# Mutations of a minibinder against a deazaflavin-dependent oxidoreductase

The site posed a mixed chemical problem: nonpolar side chains on strands and loops lay among several arginines, so a binder had to accommodate both greasy surface and positive charge. The target was a nitroreductase family deazaflavin-dependent oxidoreductase from Actinomycetes, and the binder was an 89-residue miniprotein. All structures and effects on binding were computed, not measured.

Target sequence: MIAIHRRTGDRVAGMDLLYLTTVGARTGRERVSPMARFADGDGAWLVVASNNGSDKHPAWYHNLRAHPDQLSFEVGGKRVPARAEELAGAEREAAMQRITASQPRFGQYVRKTARTLPVIRLTAR

Starting binder: SDVDELRDIVSELNASLDVEPVDEPGVRARNRRRVERAIELARRLKADPGLSAETRADVELYIVQLKENAKNLGFPGLLAQAEAVARQQ

A model of the two together, with the target as the first chain:
Amino acid sequence: MIAIHRRTGDRVAGMDLLYLTTVGARTGRERVSPMARFADGDGAWLVVASNNGSDKHPAWYHNLRAHPDQLSFEVGGKRVPARAEELAGAEREAAMQRITASQPRFGQYVRKTARTLPVIRLTAR
Amino acid sequence: SDVDELRDIVSELNASLDVEPVDEPGVRARNRRRVERAIELARRLKADPGLSAETRADVELYIVQLKENAKNLGFPGLLAQAEAVARQQ
């Protein structure tokens, strides 16, 4: 299984991407949302509900909270069922510092809004 | 600007997918026009040598979102066009 082609498809603008499938909180329909992914060890990924610095949470964040048992993510063309954990307190702060150091655009998102950007840990279930 | 309009269209498509009956013919027709316009903007922006590196990166990420919008809305012909724009040098 050669990952070169899929890895190229996952990396855009210097960011490694993940495709999260959620179930619409209001519609009940599956939604696929692309987002930056950040390694968190042991096969876990961190993602940020940044919505590009908007004052509103992205729909996928609301969907994730409404239907937490119906998540999956795709990395490198492989889709797997997922669990999600929202980081809190010092853990969230530390993750956000690492993410911003790696990708400065997330610092710009933080400055654009008063909203505290949720950081979500995704793991395969 | 073209990049601001592209951003706004992607946001409108996300919102439509979240709350509208996207299979309804009128809604579907409107969203098709939005995707077509976004593709036109993306093509122009990809060809623009004057973009800053930051704006160019934003455009690439909006195109990723646009491809997913076209896929989620069931517009395979437009998805193929968006994929071609993404490969554009």

The binder met the target mainly through helices 1 and 3. Each candidate was made by mutating the incumbent, the best binder so far, and its mutations were kept only if predicted affinity rose.

## Candidate 1: R7→G

Binder R7, in helix 1, had no stable contact with the target. With glycine there, predicted affinity fell. G7 was equally uninvolved, but binder N72 lost its hydrogen bond to the backbone of target V32. Glycine may have loosened the helix.

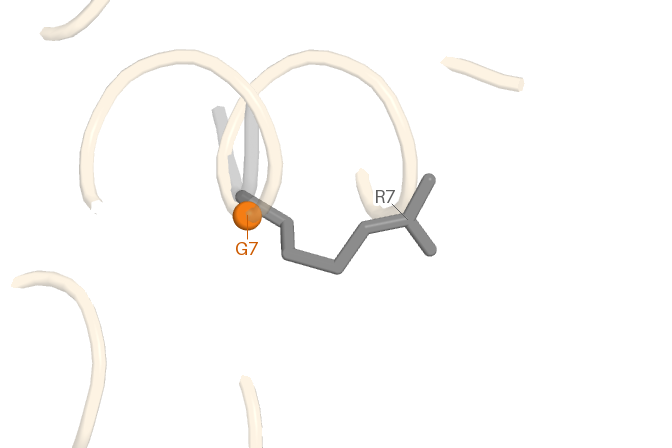
R7→G, with no target residue near enough to draw; close-ups show old side chains in gray, new ones in orange and target residues in blue. Dashes in these pictures mark polar contacts in a single prediction; the text counts only contacts that most of the models share.

## Candidate 2: V64→A

Binder V64, in helix 3, rested against target V12, L17, Y19 and P34. Shortening it brought a predicted loss. Alanine reached only P34, probably leaving this nonpolar patch underfilled.

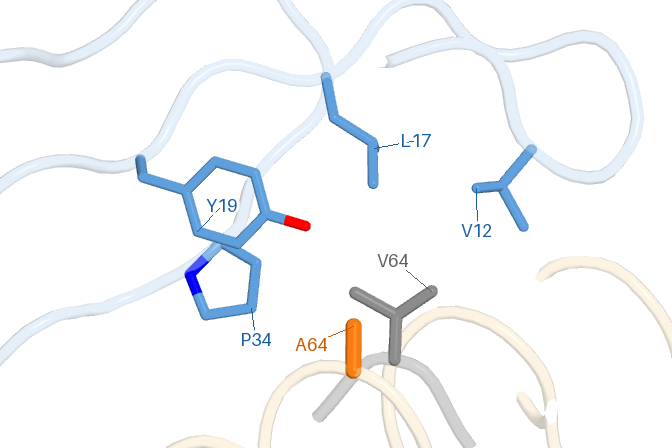
V64→A beside target V12, L17, Y19 and P34.

## Candidate 3: V64→W and E68→V

The same valine was mutated together with binder E68, which lay a turn further along against target Y19 and P34. Predicted affinity fell sharply. W64 lost target Y19, reached M35 and hydrogen-bonded to H5, while V68 touched only P34. The indole was plausibly too bulky, although the mutations' effects were not separated.

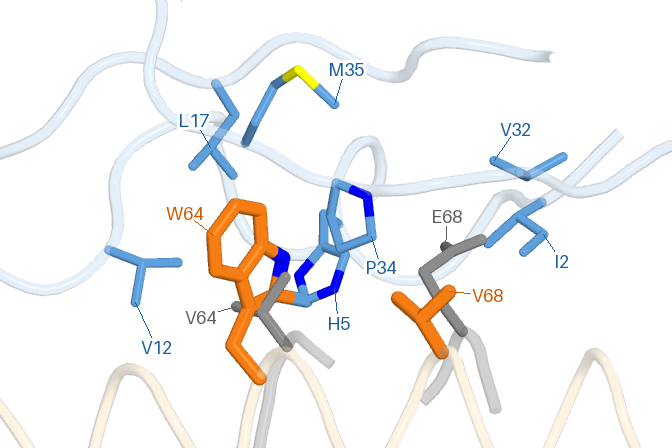
V64→W and E68→V with target residues including H5, V12, L17, P34 and M35.

## Candidate 4: D23→Y

D23, in a binder loop, only grazed target R29. The result was a predicted loss. Tyrosine found no lasting partner, and removing a negative charge near the arginine may have cost some attraction.

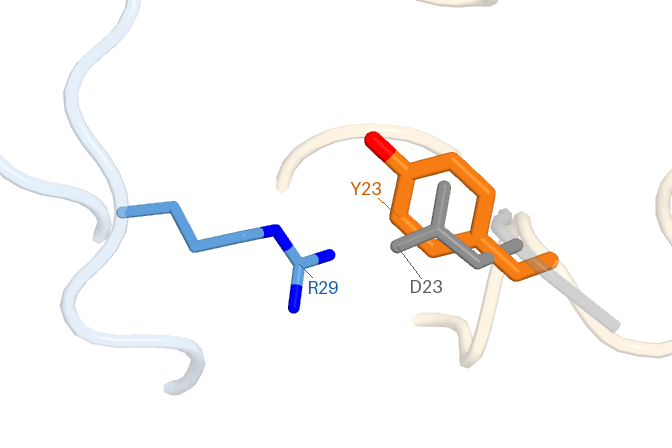
D23→Y near target R29.

## Candidate 5: A57→M and E68→D

In helix 3, A57 brushed target A13 and R105, while E68 contacted target Y19 and P34. Predicted affinity fell for this pair. The binder shifted, with M57 against target V12, A13 and M15, and D68 forming a salt bridge to target R31 and a hydrogen bond to the V32 backbone. Binder V64 came away from target V12 and L17, which may have outweighed those additions.

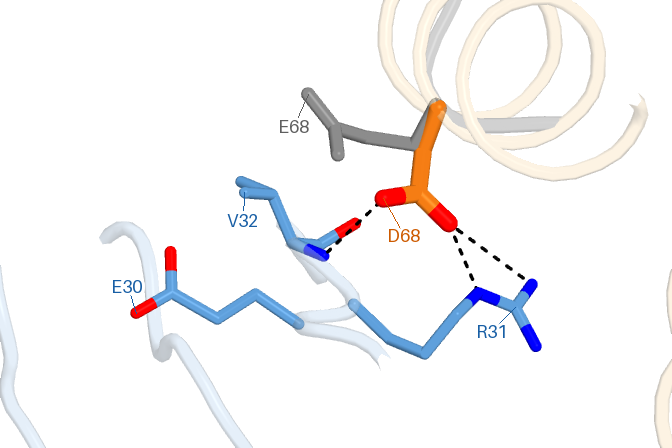
E68→D near target E30, R31 and V32, with the old binder overlaid on the new pose.

## Candidate 6: E68→I

Here the glutamate beside target Y19 and P34 was mutated alone. A predicted loss followed. Isoleucine kept both contacts and added target V32, while binder D18 left target A59. The contacts did not clearly explain the result, but a nonpolar side chain was evidently not sufficient.

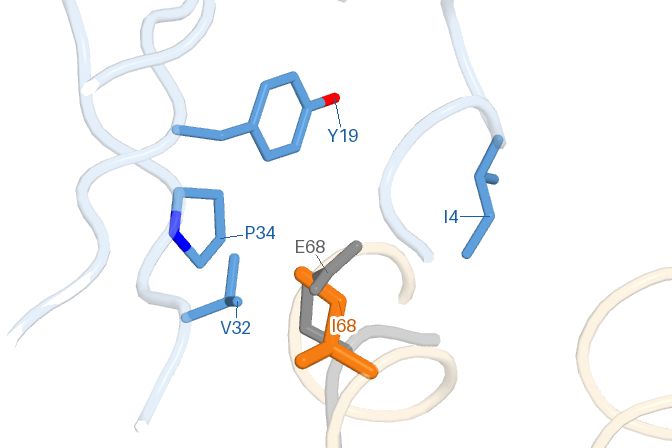
E68→I with target I4, Y19, V32 and P34.

## Candidate 7: N14→E and L61→D

N14 in helix 1 skimmed target R31, and L61 in helix 3 lay against target V12 and M15. The predicted loss was large, and the binder could no longer be placed reliably. A carboxylate facing nonpolar residues was a likely cause, since burying charge costs hydration, but N14→E may have contributed.

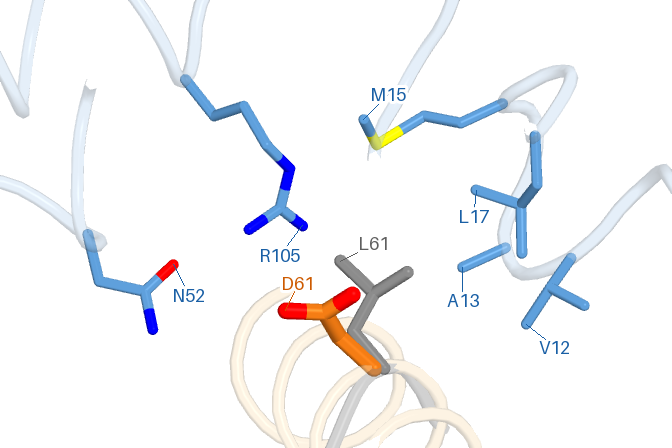
L61→D overlaid on the earlier pose, near target V12, M15, L17 and R105.

## Candidate 8: V64→M

Methionine replaced the valine that sat among target V12, L17, Y19 and P34. Predicted affinity fell steeply, although M64 retained all of these except Y19. Taken with alanine and tryptophan, this suggested that the patch suited valine's compact, branched shape.

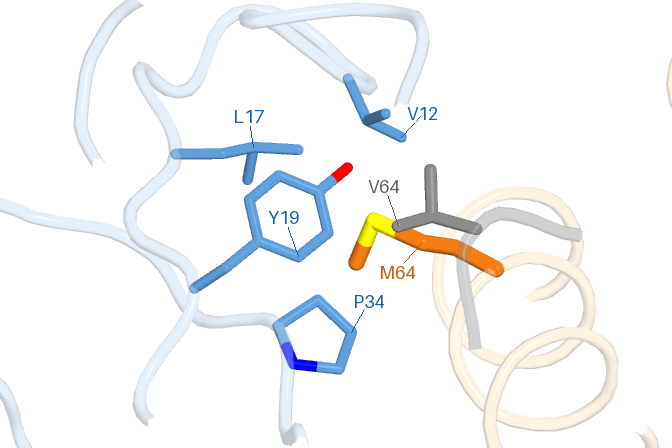
V64→M among target V12, L17, Y19 and P34.

## Candidate 9: E60→D and L61→R

Binder E60 made marginal contact with target V12 and A13, next to L61 on target V12 and M15. Mutating both caused a large predicted loss, with no dependable binding pose. Arginine probably suited the nonpolar surface poorly and may have been repelled by target R105, though aspartate could also have weakened helix 3.

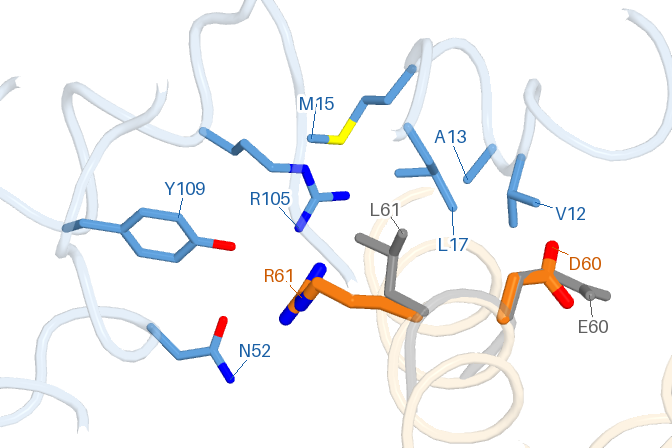
L61→R and E60→D overlaid on the earlier pose, near target V12, A13, M15 and R105.

## Candidate 10: N14→Y and L61→E

These mutations replaced the asparagine at the edge of target R31 and the leucine covering target V12 and M15. Predicted affinity fell heavily, and the binder's placement was uncertain. Every charged replacement of L61 had behaved this way, which implicated the leucine, although it was never mutated alone.

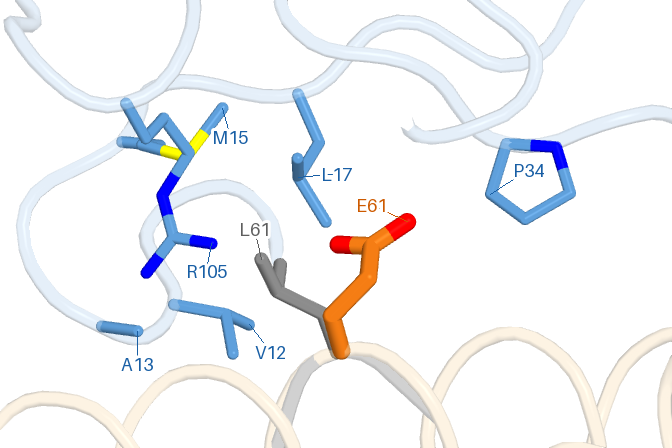
L61→E overlaid on the earlier pose, near target V12, M15, L17 and P34.

## Candidate 11: A57→I and E68→V

Branched residues replaced A57, which scarcely reached target A13 and R105, and E68, which lay on target Y19 and P34. Predicted affinity rose, and this candidate became the incumbent. I57 settled against target A13, and V68 against Y19, V32 and P34. Binder Q65 also gained target P34, and binder N72 leaned on target R31 and V32. A closer nonpolar fit was the likely reason, but neither mutation could be credited alone.

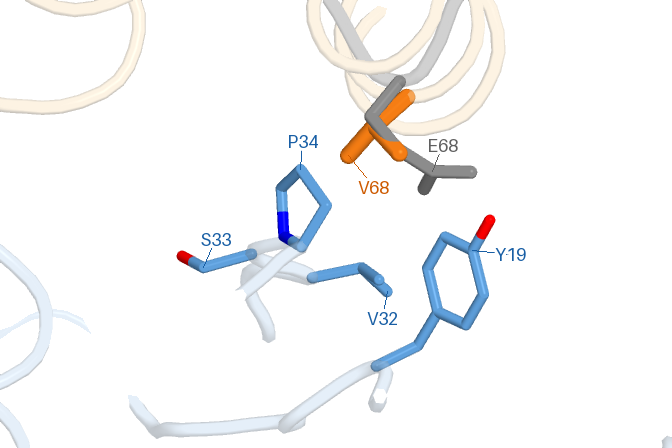
E68→V with target Y19, V32, S33 and P34.

## Candidate 12: V68→F

The new incumbent's V68 contacted target Y19, V32 and P34. Phenylalanine produced a large predicted loss. It touched the same residues, but binder N72 no longer nestled against target R31 and V32, so the ring may have propped the helix away.

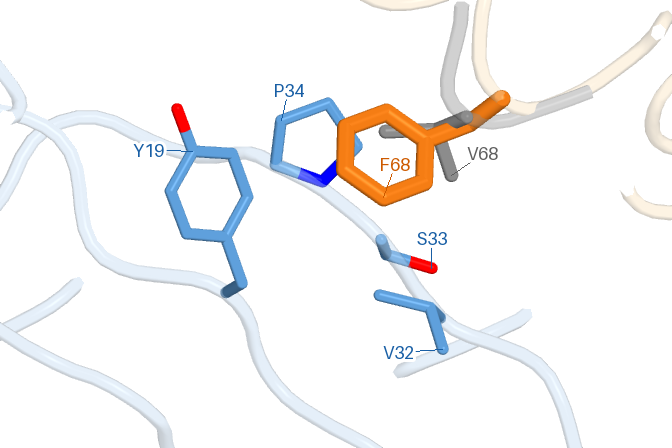
V68→F with target Y19, V32, S33 and P34.

## Candidate 13: V68→Y

Tyrosine next took the place of the valine on target Y19, V32 and P34. Predicted affinity fell far below the incumbent's. Y68 kept those partners and extended to target I4, while binder N72 lost its packing against V32. Excess bulk again seemed the likely cause.

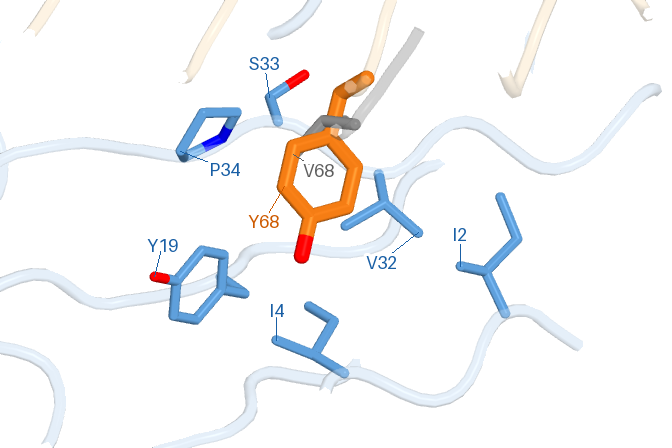
V68→Y with target I2, I4, Y19, V32, S33 and P34.

## Candidate 14: N72→S

N72, in helix 3, touched target R31 and V32 and hydrogen-bonded to the V32 backbone. Serine gave a predicted gain and was carried forward alongside I57 and V68. S72 made no persistent contact, while binder I57 gained target R105. The smaller residue may have let the helix seat better, though the contacts alone did not establish why.

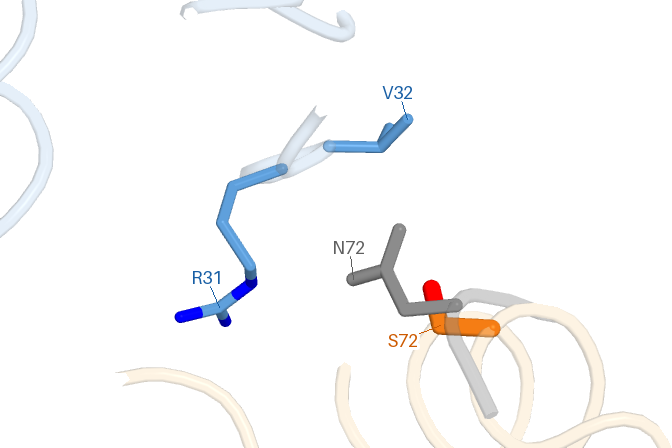
N72→S near target R31 and V32.

## Candidate 15: L17→I

The binder's L17, in helix 1, lay against target R31. Predicted affinity was essentially unchanged, so the incumbent stayed. I17 kept that contact, and hydrogen bonds appeared from the binder backbone to target R29 and from binder N14 and N69 to R31. Losing the incumbent's salt bridge between binder D23 and target R29 may have offset them.

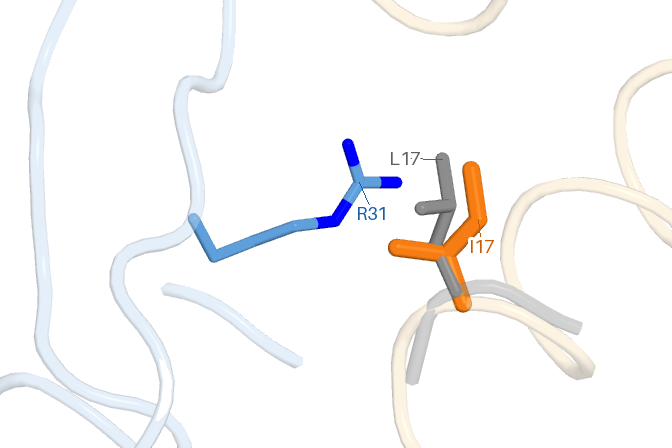
Binder L17→I beside target R31.

## Candidate 16: V68→L

Leucine added a carbon to the side chain facing target Y19, V32 and P34. The outcome was a large predicted loss. L68 retained those neighbors, but binder I57 traded target A13 for M15, and binder D23 lost its salt bridge to target R29. Even this modest enlargement may have disturbed how the binder sat.

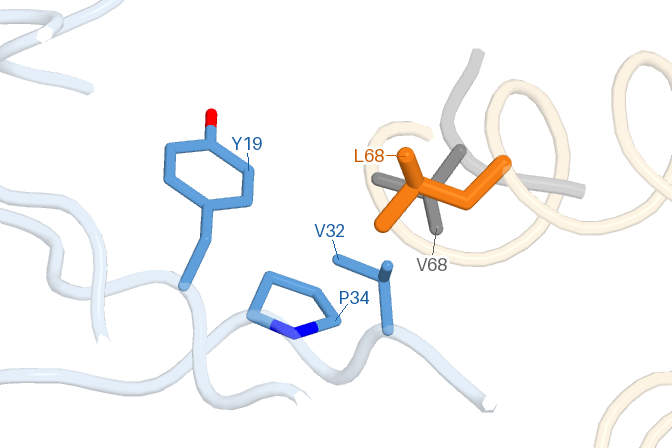
V68→L with target Y19, V32 and P34.

## The final design: A57→I, E68→V and N72→S

Candidate 14 was the best design, with a large predicted gain over the start and a confidently modelled interface.

Final binder: SDVDELRDIVSELNASLDVEPVDEPGVRARNRRRVERAIELARRLKADPGLSAETRIDVELYIVQLKVNAKSLGFPGLLAQAEAVARQQ

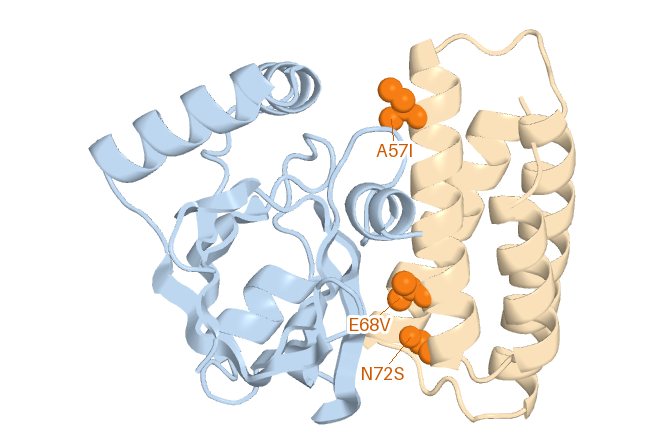
The final complex, with the target in pale blue, the binder in pale orange and side chains that differ from the start as orange spheres.

## What the predictions favored

The predictions favored a nonpolar stripe along binder helix 3: I57 on target A13 and R105, L61 on M15, V64 on V12, L17 and P34, and V68 on Y19, V32 and P34. Around it, binder acids paired with target arginines: D18 with R31, D23 with R29, and E54 and D58 with R105. In helix 1, binder L17 and V19 lay against target R31 and R26, respectively, and isoleucine was tolerated at 17.

Fit appeared to matter more than added contacts. The favored binder had valine at 64 and 68, leucine at 61, a small serine at 72, and isoleucine at 57, which was tested only as part of a paired mutation. The predictions argued against shrinking or enlarging 64, placing larger nonpolar or aromatic residues at 68, replacing the acid at 23 with tyrosine, introducing glycine at helical position 7 and, on the evidence of paired mutations, putting either charge at 61.